The target was the HTH psq-type domain-containing protein.

Target sequence: MPKLKLSDRERQNRTLIAIIQSGKVMEGVSVEKLSKLTGIPKSTLYQRFSVPEDIRLGELREILKVLKIPEEEKERIGREVI

Starting minibinder sequence: DGDDVIGGSPHNRKVVRTLKRLKRKVVRAARLKSKRLRVRRAARVIRQARAQLFPAAARVFARHVRRMVQ

Backbone model:
Amino acid sequence: MPKLKLSDRERQNRTLIAIIQSGKVMEGVSVEKLSKLTGIPKSTLYQRFSVPEDIRLGELREILKVLKIPEEEKERIGREVI
Amino acid sequence: DGDDVIGGSPHNRKVVRTLKRLKRKVVRAARLKSKRLRVRRAARVIRQARAQLFPAAARVFARHVRRMVQ
Repeated sequence: MPKLKLSDRERQNRTLIAIIQSGKVMEGVSVEKLSKLTGIPKSTLYQRFSVPEDIRLGELREILKVLKIPEEEKERIGREVI
Repeated sequence: DGDDVIGGSPHNRKVVRTLKRLKRKVVRAARLKSKRLRVRRAARVIRQARAQLFPAAARVFARHVRRMVQ
């Protein structure tokens, strides 16, 4: 059976999650620690990661800062996720 | 902790396992005294990441790796 093609929305969401997941693993930051460092409740983080479109701009800024996502990759978010 | 998987799909568990395995290789390489060896080993692991990870994840991985081995 052929694989279903992802919509742009699905692809964009997967790309954002991939960036966050990779940063999280590389920095060794748990969701609990991410919650403490960003001030975002842990349950809210899980909800946002399940529906990445719902991530608020302020939340995204804090997440990317804590995960030390390089400026070059933040620029790529603008090209590939937005 | 770093073991938490974000996103709910079985695919994400496999991605996290891959990331952790490759990170282990980089941590070992970062302990080498020779910068030339650290850079060479890191380049090999980055190639493995490109072959095994979604492109955006591989790019974030590569940037973190380069920072770790400079």

All structures and outcomes described here are computed predictions, plausible but not verified by experiment.

## Variant 1: R63Y

In helix 3 of the binder, R63 lay against target P70 and E72 and formed a salt bridge with E72. The edit R63Y improved predicted binding, and this variant became the current lead. Tyrosine kept only the P70 contact. Elsewhere, binder H11 gained contact with target R14, and binder R59 settled against target E73. An aromatic ring against a proline may have been worth more than an exposed salt bridge, which competes with water.

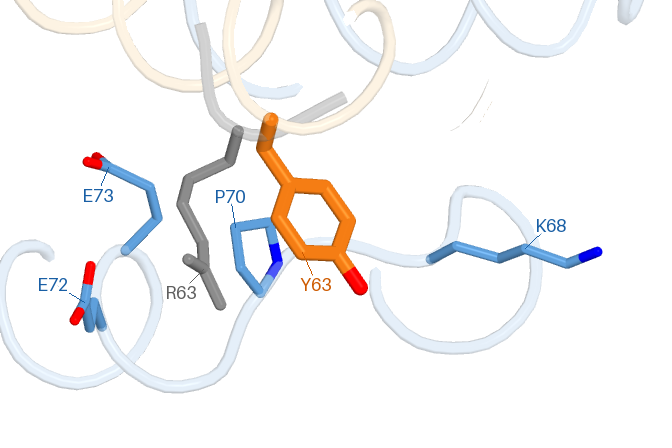
R63Y with target K68, P70, E72 and E73, showing the old side chain in gray, the new one in orange and target residues in blue. In every panel, a dashed line is a polar contact in that particular model; a bond that most other predictions lack is treated as absent in the text.

## Variant 2: K23W

Binder K23, in helix 1, rested on target V25 and M26 and hydrogen-bonded to the V25 backbone. K23W was strongly disfavored by the calculation. No reliable bound arrangement emerged, so the new contacts were unknown. A bulky, rigid indole probably could not fit where the slender lysine had.

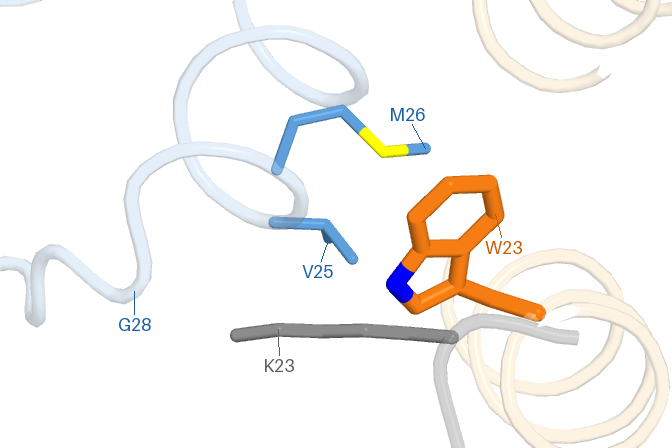
K23W beside target V25, M26 and G28.

## Variant 3: I6M

I6M altered the binder's N-terminal loop, where isoleucine touched target I17, I20, Q21, K24 and F49. Predicted binding was essentially unchanged, and the edit was not kept. Methionine met target K24, V31, L34 and F49, with a backbone hydrogen bond to Q21. It seemed to trade one hydrophobic patch for another of similar value.

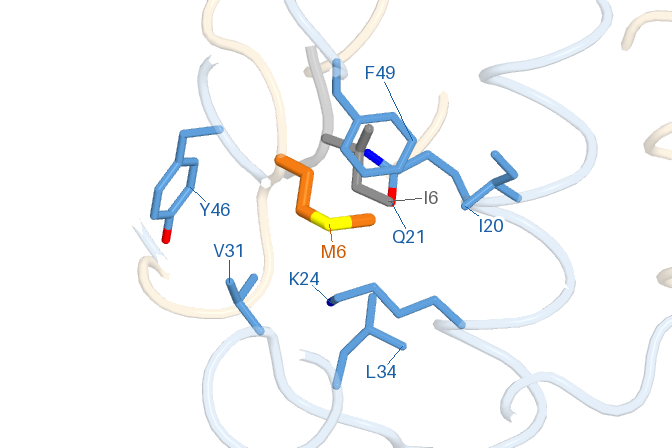
I6M among target I20, Q21, K24, V31, L34 and F49.

## Variant 4: K23I

K23I placed a branched hydrocarbon where the binder's lysine had reached target V25 and M26. The variant ranked far lower than the current lead. Isoleucine still touched M26 but lost both the packing and the hydrogen bond at V25, while binder A57 lost its hold on target A18 and S22. Removing the lysine apparently unsettled more than its own site.

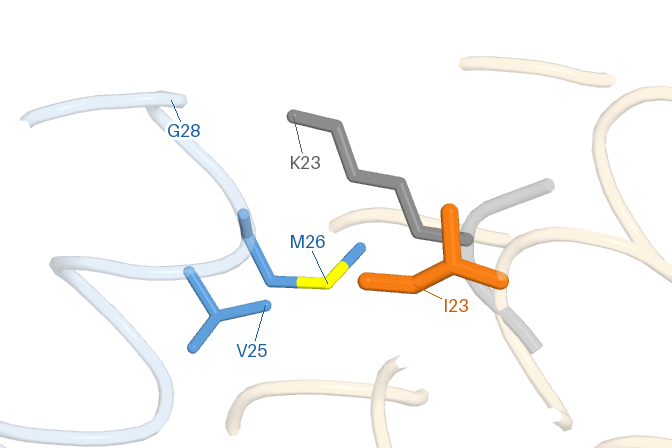
K23I near target V25, M26 and G28.

## Variant 5: H64R

From binder helix 3, H64 contacted target M26 and E27, hydrogen-bonding to E27 and the backbone of L67. With H64R, predicted binding was reduced. Arginine retained M26 and formed a salt bridge with E27, but the bond to L67 disappeared. The new ion pair may not have repaid the cost of fitting a long, charged side chain here.

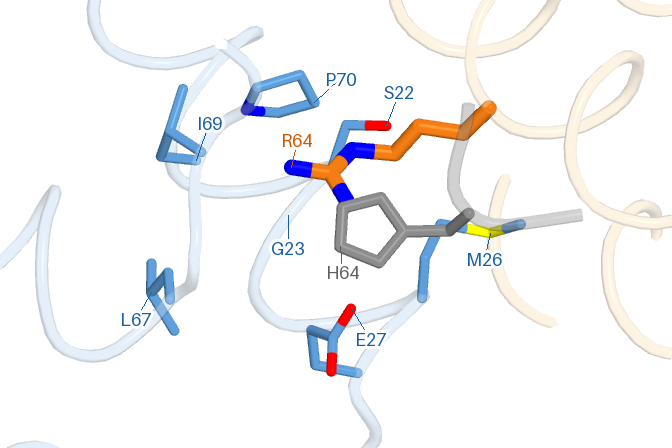
H64R with nearby target residues, including M26, E27 and L67.

## Variant 6: L19F

L19, in binder helix 1, sat against target Q21, S22 and V25. The calculation heavily disfavored L19F. Phenylalanine touched the same residues, yet binder I6 moved off target I17, I20 and Q21. The larger ring probably changed how the binder sat on the target helix, a reminder that the same neighbors need not mean the same fit.

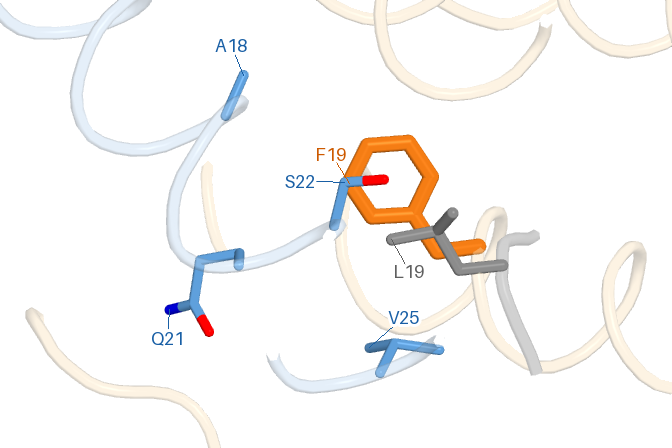
L19F facing target A18, Q21, S22 and V25.

## Variant 7: A57L

A57L enlarged a binder helix 3 residue that touched target A18 and hydrogen-bonded through its backbone to target S22. Predicted binding was sharply reduced. Leucine reached target A18, I19 and S22, but the hydrogen bond vanished, as did the contact between binder V60 and target S22. The extra bulk likely held apart helices that alanine had allowed to approach closely.

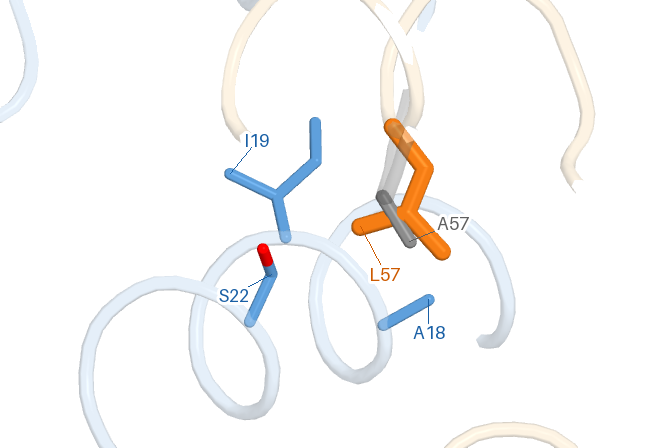
A57L next to target A18, I19 and S22.

## Variant 8: I6Y

I6Y put an aromatic ring in the binder loop, replacing the isoleucine that lay on target I17, I20, Q21, K24 and F49. It ranked about level with the current lead, which was retained. Tyrosine touched only target Y46, and binder D4 lost its backbone hydrogen bond to target K24. Such tolerance suggested an adaptable loop with no single required arrangement.

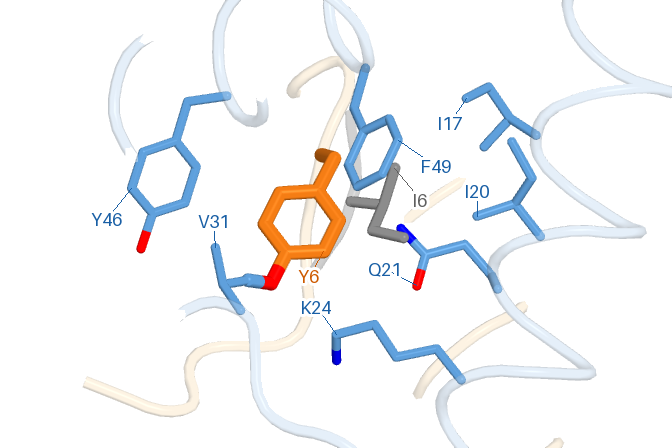
I6Y amid target I17, I20, Q21, K24, Y46 and F49.

## Variant 9: V39I

V39, in binder helix 2, made no persistent contact with the target. V39I left predicted binding about the same and was not carried forward. Isoleucine also stayed clear of the target, so its extra carbon presumably had little to influence.

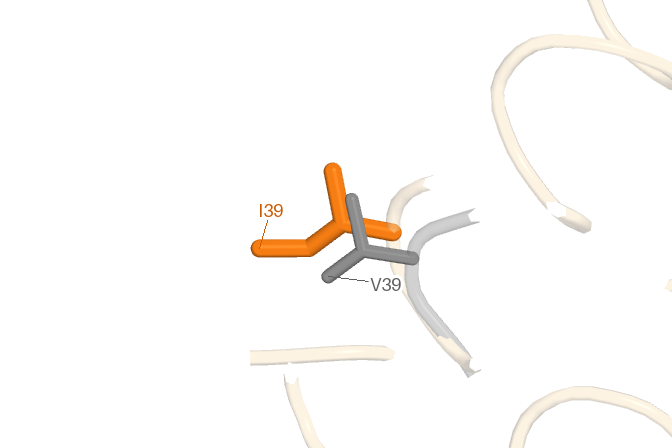
V39I, with no target residue close enough to be drawn.

## Variant 10: N12G

In binder helix 1, N12 only grazed target I17 and Q21. The calculation was indifferent to N12G, and the current lead kept asparagine. Glycine remained marginally in touch with Q21. Although glycine tends to destabilize helices, removing this peripheral side chain seemed to cost little.

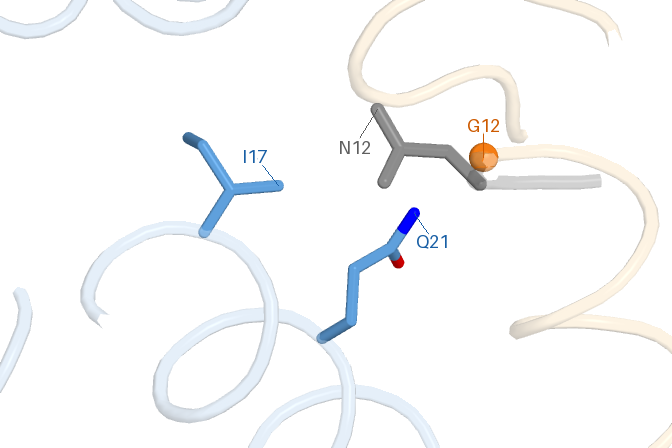
N12G alongside target I17 and Q21.

## Variant 11: K23M

K23M offered a flexible, uncharged substitute for the binder lysine that touched target V25 and M26 and bonded to the V25 backbone. This variant ranked much lower. Methionine kept only M26, and binder A57 again parted from target A18 and S22. Since methionine approximates lysine's shape, the missing feature was probably the charged amino group, which can donate a hydrogen bond to a backbone carbonyl.

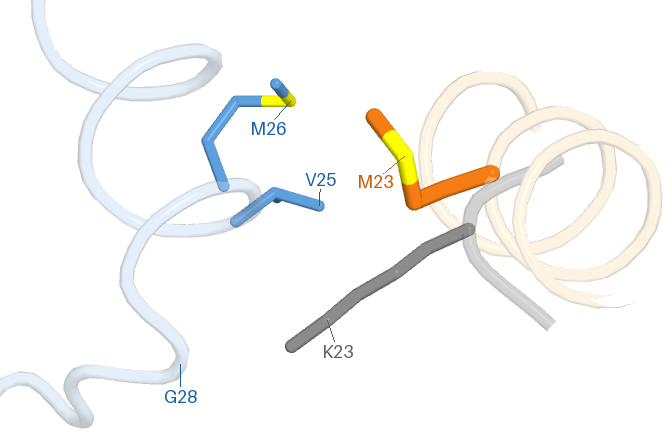
K23M with target V25, M26 and G28.

## Variant 12: V65M

V65, in binder helix 3, made only glancing contact with target M26. V65M was disfavored by the calculation. The new methionine pressed against M26, while binder K23 lost its packing with target V25 and binder H64 lost its bond to target L67. The longer side chain may have crowded M26 and disturbed the contacts around it.

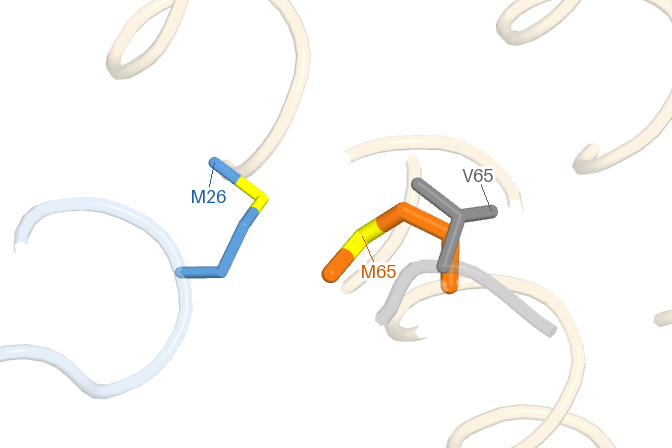
V65M beside target M26.

## Variant 13: H64F

H64F exchanged one ring for another where the binder's histidine touched target M26 and E27 and bonded to E27 and L67. Predicted binding held roughly steady, and the edit was not adopted. Phenylalanine lay against M26 and E27 without hydrogen bonds, suggesting that those bonds added little or that nonpolar contact made up for them.

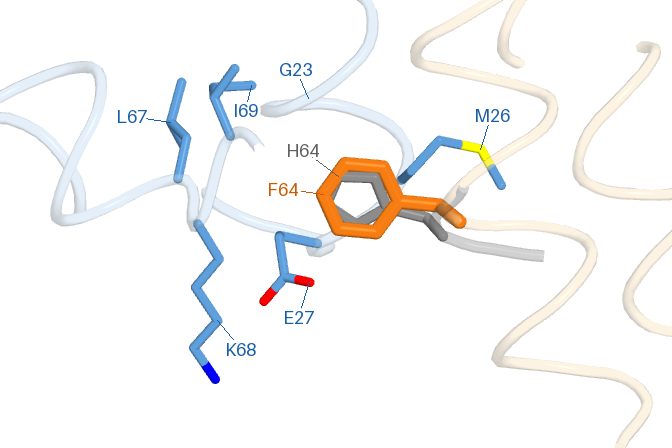
H64F among target G23, M26, E27, L67, K68 and I69.

## Variant 14: R59Y

R59, in binder helix 3, formed salt bridges with target E73 and E80 while lying against the similarly charged target R76. R59Y ranked lower than the current lead. Tyrosine touched target P70, E72 and E73 and hydrogen-bonded to E72, but the salt bridges were gone, along with that between binder R67 and target E27. This largely acidic patch appeared to prefer a positive charge despite R76.

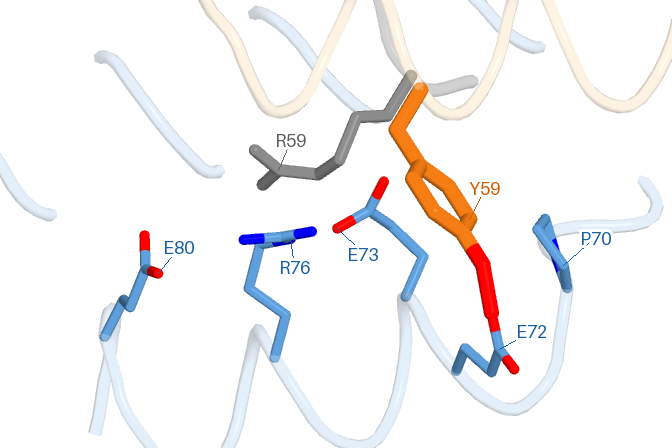
R59Y near target P70, E72, E73, R76 and E80.

## Variant 15: R67F

Near the end of binder helix 3, R67 paired with target E27 but also approached the positive target K68. R67F was neither favored nor disfavored to any clear degree, so arginine stayed. Phenylalanine found no lasting partner on the target. Losing an attraction and a repulsion together may have roughly canceled out.

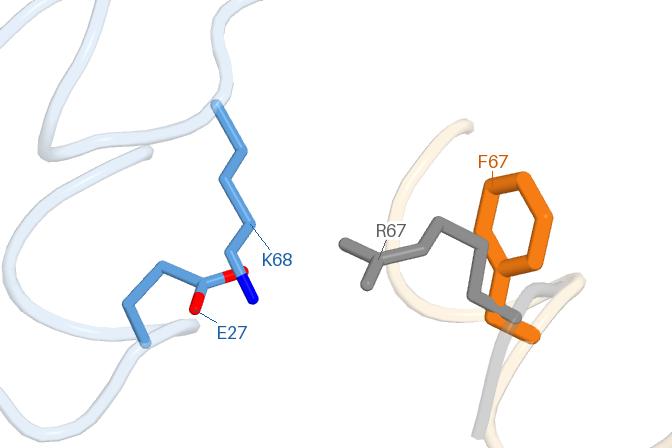
R67F with target E27 and K68.

## Variant 16: V65A

V65A shortened the binder helix 3 valine that skimmed target M26. Predicted binding was greatly improved, and the variant, which also carried R63Y, became the current lead. Alanine likewise only brushed M26, and binder H11 lost contact with target R14, so the contacts did not explain the gain. Alanine suits helices better than valine does, and the opposite result with methionine suggested that small size also mattered.

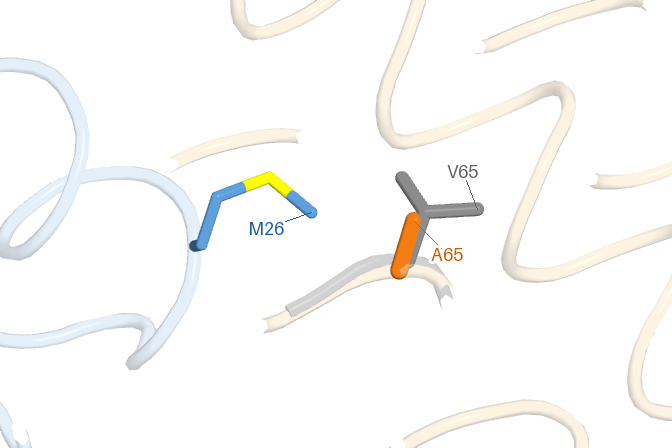
V65A next to target M26.

## Variant 17: F54P

F54, in the binder loop leading into helix 3, leaned on target A18 in the current lead. The calculation favored F54P, which joined R63Y and V65A in a new current lead. Proline scarcely reached A18, and binder R67 lost its salt bridge to target E27, so the contacts offered no explanation. Proline restricts the backbone and may have held the loop in a shape suited to binding.

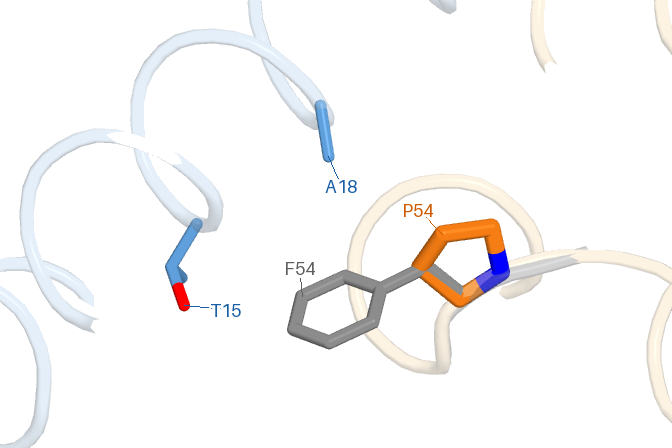
F54P near target T15 and A18.

## Variant 18: H64S

H64S removed the binder ring that lay against target M26 and E27 and bonded to E27 and L67. The ranking hardly moved, and the current lead stood. Serine touched only M26, while binder R67 regained its salt bridge with target E27. That may have compensated, though the result also fitted the earlier sign that histidine's hydrogen bonds were dispensable.

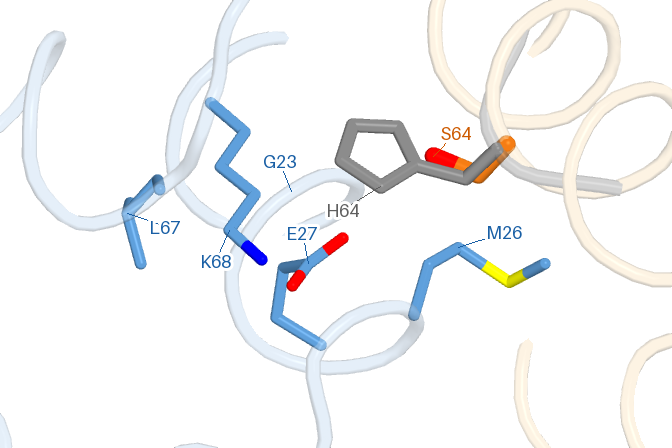
H64S with target G23, M26, E27, L67 and K68.

## The final design

The best design overall was variant 17, combining F54P, R63Y and V65A. It ranked far higher than the starting design.

Final sequence: DGDDVIGGSPHNRKVVRTLKRLKRKVVRAARLKSKRLRVRRAARVIRQARAQLPPAAARVFAYHARRMVQ

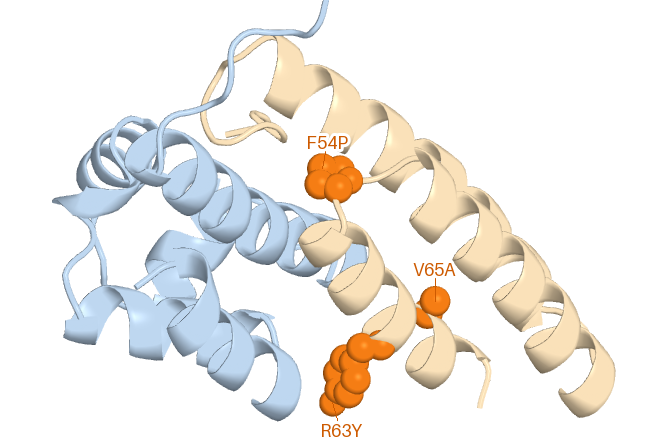
The whole final complex, with the target in pale blue, the binder in pale orange and side chains that differ from the start as orange spheres.

## What the predictions favored

The modelled interface centered on the target helix running through A18 to E27, held by binder helices 1 and 3. Here the predictions favored lysine at binder position 23 to reach the target backbone, leucine rather than phenylalanine at 19, and a small alanine at 57. Hydrophobic replacements at 23 and added bulk at 19 or 57 were the edits most strongly to avoid. Binder V16, A56, V60 and F61 also contacted this helix but were never varied.

Along binder helix 3, the calculation preferred arginine at 59 for target E73 and E80, and tyrosine at 63 against target P70. It also favored alanine at binder position 65, where methionine was disfavored, and proline at 54 in the preceding loop, although neither made much contact. Binder position 64 accepted histidine, phenylalanine or serine, whereas arginine ranked lower, and positions 6, 12, 39 and 67 tolerated the edits tried. Overall, the predictions favored preserving the charges of binder K23 and R59 and avoiding extra bulk where the helices met.